# Fitting a nanobody to a thioredoxin-like domain

How does a binder cover an oily surface without stranding the polar groups around it? This site, on a thioredoxin-like fold protein from an unclassified Paracoccaceae bacterium, combines hydrophobic helices and loops with a strand and several charged side chains. Burying hydrophobic groups pays, but polar groups stripped of water need new partners.

Target sequence: MRKLIQTTVTAVMIATAQASAAYELIMVEQQGCHYCERWKEEIGPIYPKTDVGMFAPIRMVDITNVDSTPEIAAAVVFTPTFIITDGERELTRMEGYMSEDFFWGVLEMILERETEFKATGR

Starting nanobody: QVQLQESGGGLVQAGGSLRLSCAASGGTISRYIVGWFRQAPGKEREFVAASLPDDRVTYYADSVRGRFTISRDNAKNTVYLEMNSLKPEDTAVYYCAAISRDILMVDRASIWDFWGQGTQVTVSS

Predicted starting complex, target first:
């Protein structure tokens, strides 16, 4: 009489959580930049308190340090220039600053296009 | 290649209203920043209005704020400029323009990639 012993191996499926990229917004600035100072007055105090600002924290880089900033992929010819990174490399950039509404609108559009960012109420 | 064509220009009395249209072909404008410029005789082309792809975000030159409205209808692939309370100094050739880049200095004509041929608006006193 053959007795078959069945060993049931329970495979534990560990769902790997996909690590989110550590996004940043690099603001390239320089001394004497009028529009850089306007941004700092109009957006700067609010930025870290917004969903966008918590998703992509701001980091200031002086234009003289662009060559020593490995995330920045190309020369910067305007200040301010805002560079969206995944923490390792530049994804895209937006150049200049004119108004608060255009800044937020373009930045949210870029983040929804290039990342998993979702605006509040979505 | 996106191609733009303005229409709706004409002669109007001061205080009157006019609606300009800009039909796009050879591409869709739904991802473009769109805008309007104007050029009066003997003057440089000047910024009038711009709209992001999300048409709730707009920007206007100070000289037209409150009187002009930029809008778009992505289903018709068309951009509009509604002009109210027109003044003789609004007389110009009006140009529709578009850019696909993420550039915030929209008041500089040199950054815009695609242009229409223009439509004349004349405001009589």
């Amino acid at each position: 009489m053959r007795k078959l012993i069945q060993t049931t191996v329970t495979a534990v499926m560990i769902a790997t959580a996909q690590a989110s990229a550590a996004y940043e917004l690099i603001m390239v600035e320089q001394q004497g930049c009028h529009y850089c100072e306007r941004w700092k007055e109009e957006i700067g105090p609010i930025y870290p308190k917004t969903d966008v600002g918590m998703f992509a924290p701001i980091r200031m880089v002086d234009i003289t340090n662009v060559d020593s900033t490995p995330e920045i992929a190309a020369a910067v010819v305007f200040t301010p220039t805002f560079i969206i990174t995944d923490g390792e490399r530049e994804l895209t950039r937006m150049e200049g600053y004119m108004s608060e509404d255009f800044f937020w609108g373009v930045l949210e559009m870029i983040l929804e296009r290039e990342t998993e960012f979702k605006a509040t109420g979505r | 290649q996106v191609q733009l064509q303005e229409s709706g220009g004409g002669l109007v009395q001061a205080g009157g209203s006019l609606r300009l249209s800009c039909a796009a072909s050879g591409g869709t404008i739904s991802r473009y920043i769109v805008g309007w410029f104007r050029q009066a005789p003997g003057k440089e082309r000047e910024f009038v209005a711009a709209s992001l792809p999300d048409d709730r975000v707009t920007y206007y030159a100070d000289s037209v704020r409150g009187r002009f409205t930029i809008s778009r209808d992505n289903a018709k692939n068309t951009v509009y400029l509604e002009m109210n309370s027109l003044k003789p100094e609004d007389t110009a050739v009006y140009y529709c323009a578009a850019i696909s880049r993420d550039i915030l200095m929209v008041d500089r004509a040199s950054i815009w990639d695609f242009w229409g041929q223009g439509t004349q608006v004349t405001v009589s006193s």

All structures and binding outcomes here are computed, not measured. Numbering is sequential along each chain, with no antibody scheme applied. Each design mutates the current lead, initially the starting nanobody.

## Design 1

Suppose the binder takes Leu52→Ile + Arg56→Lys + Leu104→His. Is that an upgrade for binding? No, a large predicted downgrade, with no reliable pose.

In the lead, CDR3 Leu104 nestles among target Met94, Tyr97, Phe103 and Val106, while its backbone hydrogen-bonds to target Glu95. A polar imidazole may fit that space poorly, though the two CDR2 mutations could share the blame.

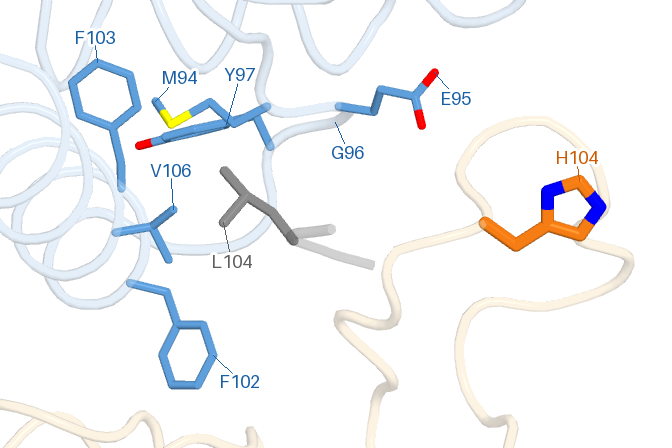
Leu104→His, laid onto the earlier pose near target Met94, Tyr97 and Phe103, with the old side chain gray, the new one orange and target residues blue. Here and below, any dashes link polar atoms that lie close in one sampled model; the text follows the consensus of the predictions, so the two can differ.

## Design 2

Following Leu52→Lys + Arg108→Tyr, how does the binder compare with the current lead? It is predicted to bind far worse, and its placement is uncertain.

CDR2 Leu52 rests on target helix residues Phe102, Gly105 and Val106, whereas CDR3 Arg108 only grazes target Phe78. Putting lysine's charge against that nonpolar helix face is the likelier problem.

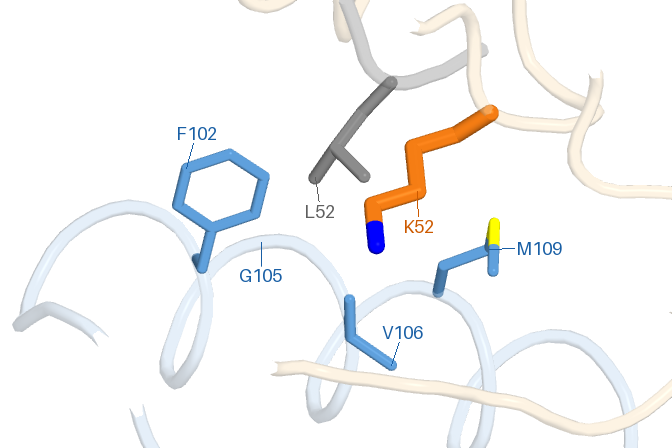
Leu52→Lys beside target Phe102, Gly105, Val106 and Met109.

## Design 3

Does Arg31→Lys + Tyr59→Ile compromise binding? No, it strengthens predicted binding, and this design becomes the lead.

CDR1 position 31 makes no lasting contact with either side chain. In CDR2, Ile59 keeps tyrosine's contacts with target Met98 and Phe102 but loses Ser99. Elsewhere, binder Arg56 gains target Met109, and binder Leu104 gains target Phe102. Subtle repacking may help, but neither mutation can be credited alone.

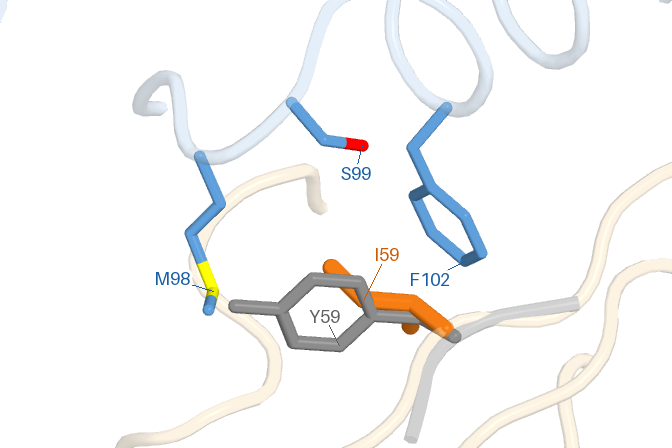
Tyr59→Ile beside target Met98, Ser99 and Phe102.

## Design 4

Would swapping in Asp102→Ser + Val106→Thr be an upgrade? No, a predicted downgrade.

In the lead, CDR3 Asp102 touches target Ile110 and forms a salt bridge with target Arg113. Serine loses both, instead touching target Met94 and making a backbone hydrogen bond to Glu95, which also pairs with binder Arg101. Binder Thr106 still meets target Phe102, but brings a hydroxyl to the ring. Poorer hydrophobic coverage may outweigh the new bonds.

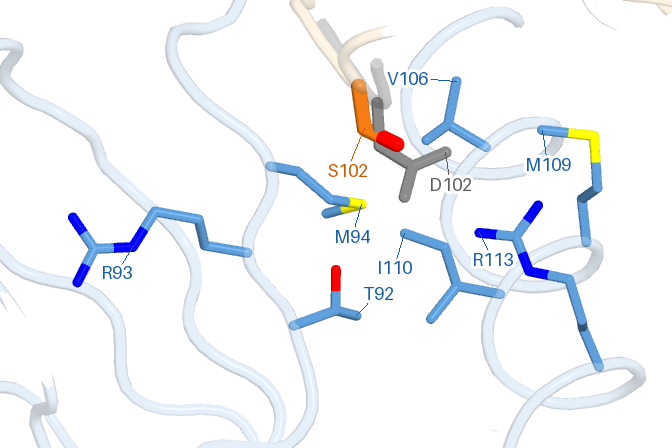
Asp102→Ser near target Met94, Ile110 and Arg113.

## Design 5

After Pro53→Val + Arg56→Asn + Asp102→Gln, how does binding compare with the lead's? It is predicted to be worse.

Both CDR2 positions let go of target Met109, and Arg56's salt bridge to target Glu112 disappears. Binder Gln102 reaches target Met94 and Ile110 and bonds to the Glu95 backbone, but gives up Arg113. Binder Leu104 also loses target Phe82 and Tyr97. These scattered losses plausibly add up.

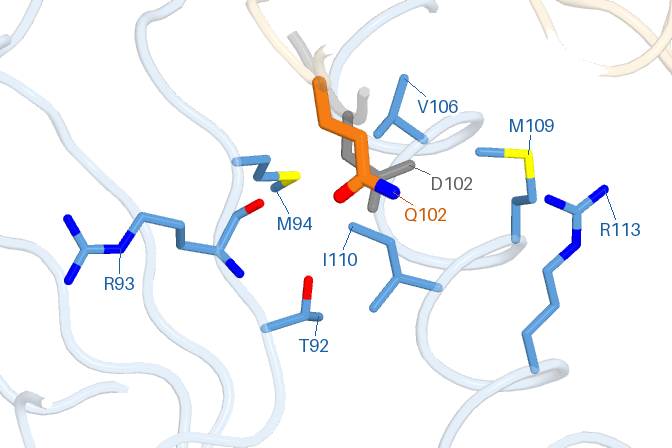
Asp102→Gln near target Met94, Ile110 and Arg113.

## Design 6

Is binding compromised by Ile33→Leu + Arg56→Gln + Arg108→Lys? Yes, severely in the prediction, which yields no dependable pose.

Binder Ile33 and Arg108 only brush the target in the lead. Arg56 does more, lying against target Met109 and pairing with Glu112. Neutral glutamine cannot form that salt bridge, although this alone hardly explains so large a drop.

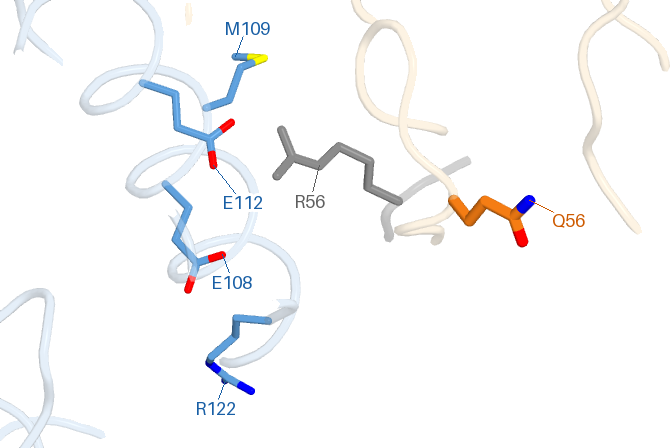
Arg56→Gln near target Met109, Glu112 and Arg122.

## Design 7

Suppose we introduce Leu52→Ala + Ile59→Arg + Arg101→Leu. Is that an upgrade? No, a steep predicted downgrade, without a trustworthy pose.

Binder Leu52 and Ile59 both lean on target Phe102, while CDR3 Arg101 has no stable partner in this lead. Alanine shrinks one hydrophobic contact and arginine brings charge to the other, so the ring is probably left poorly covered.

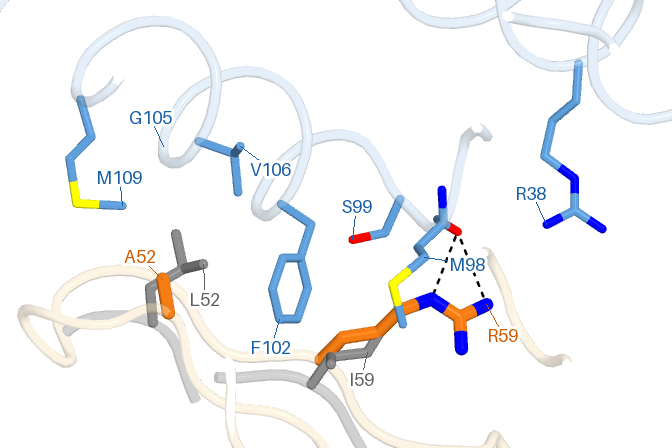
Ile59→Arg + Leu52→Ala around target Met98, Phe102 and Val106.

## Design 8

With Ala50→Val + Arg56→Gln + Asp102→Ser, how does the binder compare with the lead? Its modelled binding is far worse, and no clear pose emerges.

The lead's salt bridges to target Glu112 and Arg113 both become impossible, with little hydrophobic surface offered in return. CDR2 Ala50 has no regular target contact, so any effect of valine there may be indirect.

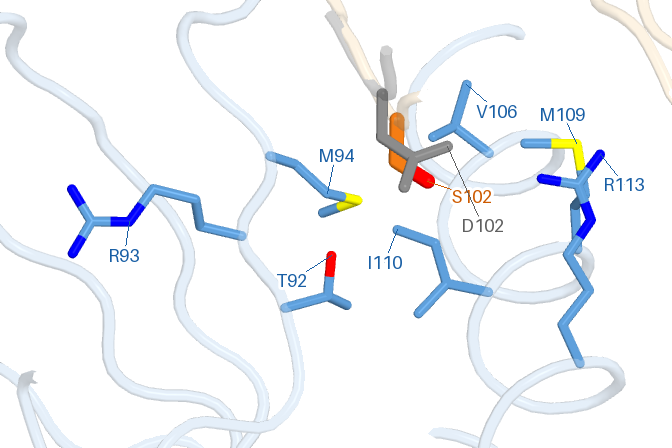
Asp102→Ser near target Met94, Val106 and Arg113.

## Design 9

Does Ile59→Val + Arg101→Ile + Leu104→Glu compromise binding? Yes, predicted binding falls sharply and the pose is unresolved.

Binder Leu104 is surrounded by target Phe82, Met94, Tyr97, Phe102, Phe103 and Val106. A carboxylate there would shed water with no positive partner, a likely larger cost than trimming binder Ile59 or replacing the unengaged Arg101.

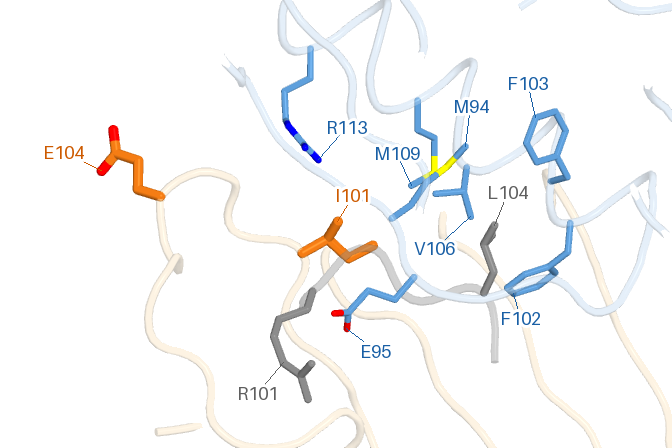
Leu104→Glu + Arg101→Ile, laid onto the earlier pose near target Met94, Glu95 and Phe103.

## Design 10

Would Leu52→Met + Asp102→Ile + Ile103→Ser be an upgrade? Yes, a large predicted upgrade, and all three mutations enter the new lead.

Binder Ile102 gives up the salt bridge to target Arg113, keeps Ile110, and adds Met94 and a backbone hydrogen bond to Glu95. Gln102 reached the same partners, so isoleucine's advantage may be its nonpolar side chain. Flexible Met52 keeps target Phe102 and Val106, trading Gly105 for Met109. CDR3 position 103 remains peripheral.

Nearby, binder Arg101 pairs with target Glu95, and binder Asp54 replaces Arg56 against target Met109. The gain belongs to the mutations as a set.

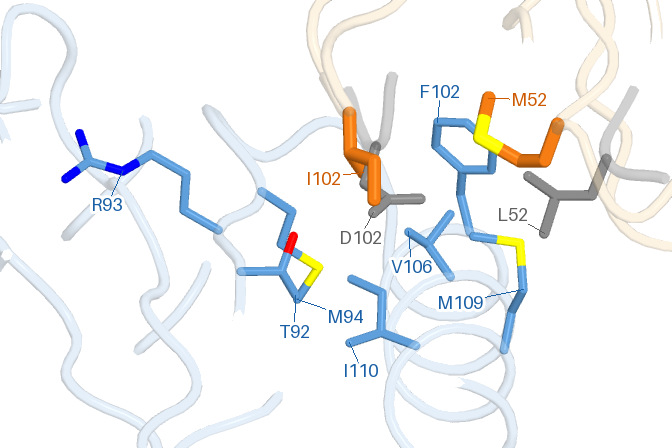
Asp102→Ile + Leu52→Met against target Met94, Phe102, Met109 and Ile110.

## Design 11

Following Arg101→Lys + Leu104→Lys + Val106→Met, how does the binder fare against the current lead? It is predicted to bind far worse, with no credible pose.

Lysine could in principle preserve Arg101's salt bridge to target Glu95, but at binder position 104 it puts charge among hydrophobic residues. Methionine may also crowd target Phe102, which binder Val106 touches.

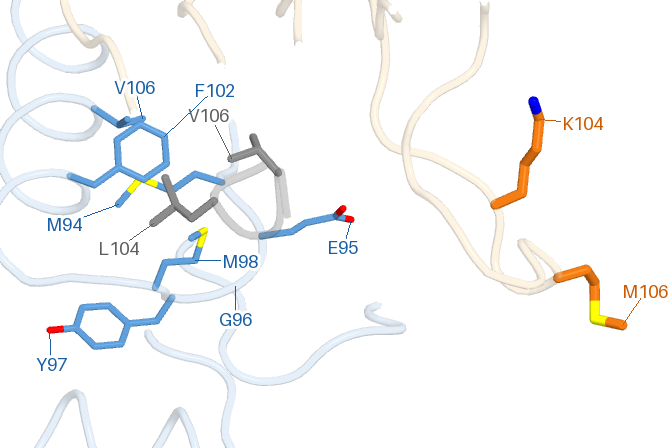
Leu104→Lys + Val106→Met, laid onto the earlier pose near target Met94, Tyr97 and Phe102.

## Design 12

Does Ile59→Tyr + Ser103→Ile compromise binding? No, predicted binding is about the same, and the lead stays.

Binder Tyr59 covers target Met98 and Phe102 just as isoleucine does. Binder Ile103 settles against target Phe78 and Glu95, while binder Met105 loses Glu95. Both positions seem to tolerate either residue, unless opposing effects cancel.

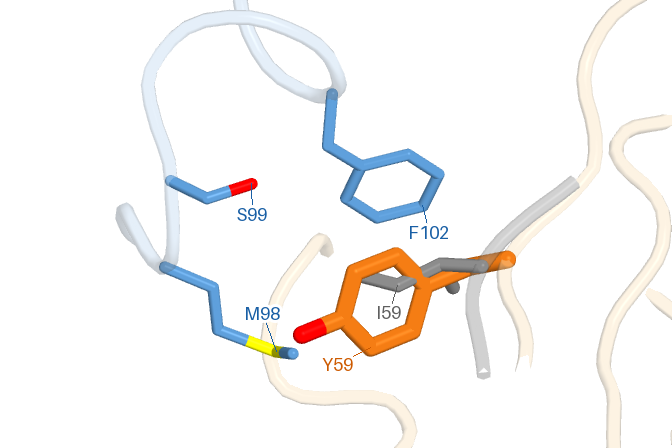
Ile59→Tyr beside target Met98, Ser99 and Phe102.

## Design 13

Suppose the binder takes Pro53→Lys + Asp54→Pro + Arg101→Gln. Is that an upgrade? No, a large predicted downgrade.

Binder Gln101 only skims target Glu95, losing the salt bridge. Binder Lys53 stays marginal and Pro54 still meets target Met109. Shifting the proline may strain CDR2, but the contacts do not fully explain the drop.

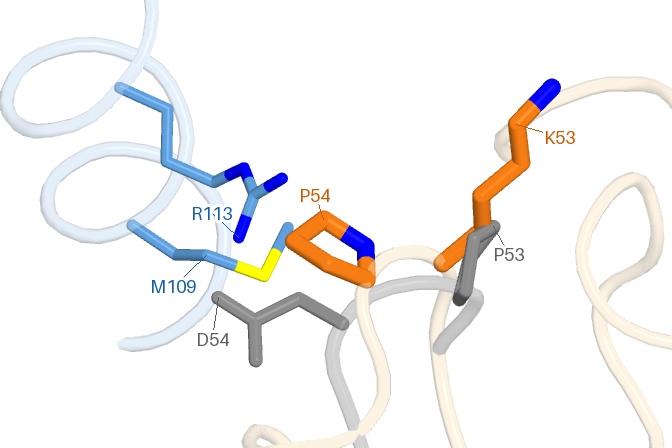
Asp54→Pro + Pro53→Lys near target Met109 and Arg113, with the old binder laid onto the new pose.

## Design 14

After Arg101→Phe + Ser103→Glu + Leu104→Ile, how does binding compare with the lead's? It is computed to be far worse, with no settled pose.

Binder Phe101 cannot form a salt bridge with target Glu95, and binder Glu103 brings a like charge close to it. Ile104 remains hydrophobic, but branching next to the backbone may spoil leucine's fit.

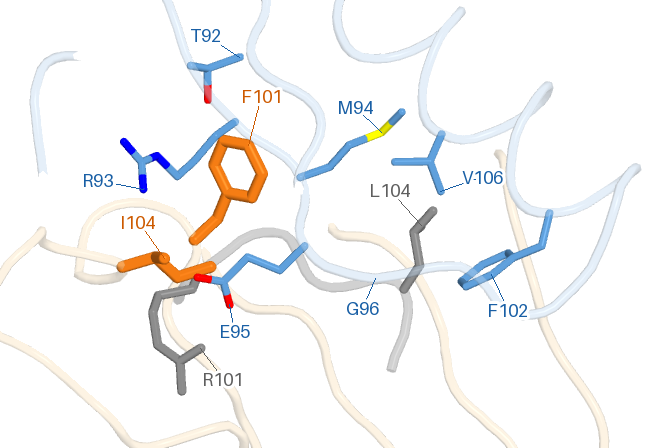
Leu104→Ile + Arg101→Phe, laid onto the earlier pose near target Met94, Glu95 and Phe102.

## Design 15

Is binding compromised by Met105→Thr + Asp107→Val? Yes, the predicted loss is large.

CDR3 Met105 spans target Phe78, Glu95 and Gly96, whereas the shorter threonine keeps only Phe78. Binder Val107 touches target Met98 as aspartate does. Lost reach may matter, though the contact changes look modest for such a fall.

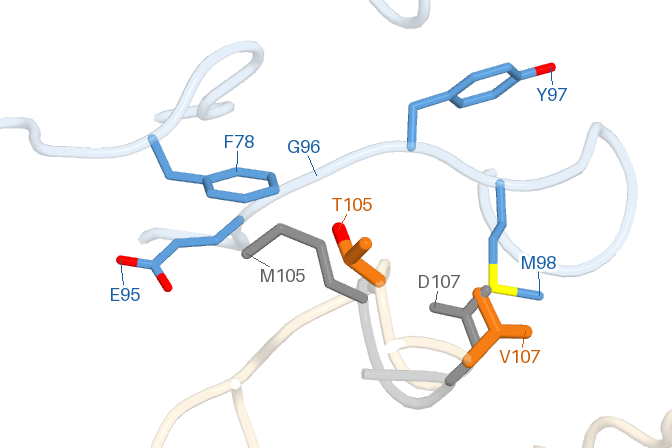
Met105→Thr + Asp107→Val near target Phe78, Gly96 and Met98.

## Design 16

Would Asp54→Ala + Ile59→Gly + Ile102→Val be an upgrade? No, a major predicted downgrade that leaves the pose in doubt.

Each mutation shrinks a contacting side chain: binder Asp54 meets target Met109, Ile59 meets target Met98 and Phe102, and Ile102 meets target Met94 and Ile110. Together they probably leave gaps, and glycine may also loosen CDR2.

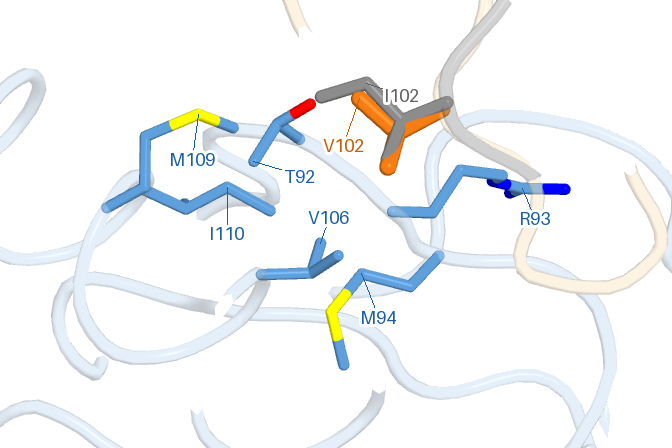
Ile102→Val near target Met94, Val106 and Ile110.

## Design 17

Following Ile33→Gln + Asp54→Thr + Ile59→Tyr, how does the binder compare with the current lead? It is predicted to bind better, and takes over as lead.

CDR1 position 33 has no persistent contact before or after. Binder Thr54 and Tyr59 keep their predecessors' partners, target Met109 and target Met98 and Phe102, respectively. Removing a charge beside Met109 may help, as may binder Arg56 no longer lying near target Arg122, but no single cause is isolated.

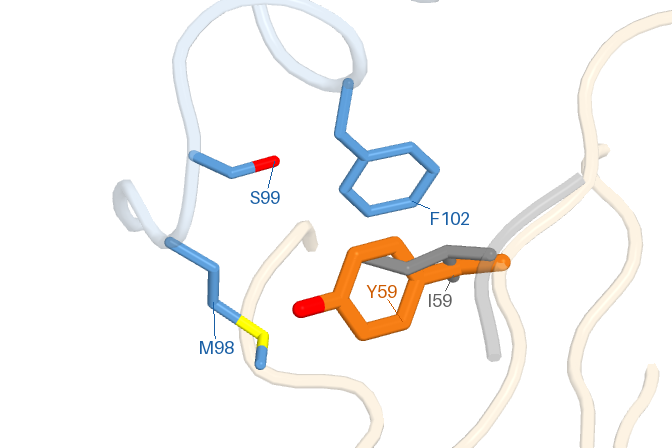
Ile59→Tyr near target Met98, Ser99 and Phe102.

## What this target wants

Design 17 is the overall best, predicted to bind far better than the start through a confidently modelled interface. It carries Arg31→Lys + Ile33→Gln + Leu52→Met + Asp54→Thr + Asp102→Ile + Ile103→Ser, with position 59 back to tyrosine.

Final sequence: QVQLQESGGGLVQAGGSLRLSCAASGGTISKYQVGWFRQAPGKEREFVAASMPTDRVTYYADSVRGRFTISRDNAKNTVYLEMNSLKPEDTAVYYCAAISRISLMVDRASIWDFWGQGTQVTVSS

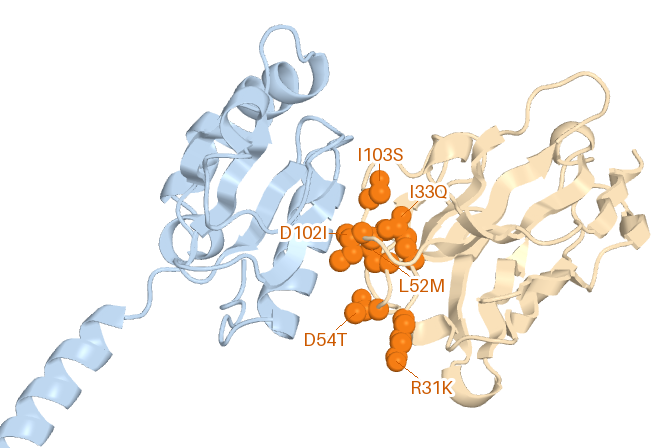
The whole final complex, with the target pale blue, the binder pale orange and side chains that differ from the start as orange spheres.

The predictions favor hydrophobic packing supported by polar bonds to target Glu95, though combined mutations make each preference an inference. In CDR3, they favor Leu104 in the pocket formed by target Met94, Tyr97, Phe102, Phe103 and Val106, and Ile102 against target Met94 and Ile110. Both residues hydrogen-bond to the Glu95 backbone, while binder Arg101 pairs with its side chain. Long Met105 reaches target Phe78 and Gly96, and binder Val106 and Asp107 meet target Phe102 and Met98.

In CDR2, they favor methionine or leucine at position 52, Val57 along the target helix, Pro53 and a neutral Thr54 on target Met109, and tyrosine or isoleucine at 59 over target Met98 and Phe102.

They disfavor charge at binder positions 52, 59 and 104, and markedly smaller side chains at the packing positions. Every design replacing binder Leu104, Arg101 or Arg56 loses predicted binding, even with similar side chains. The salt bridge to target Arg113 appears expendable when hydrophobic packing takes its place.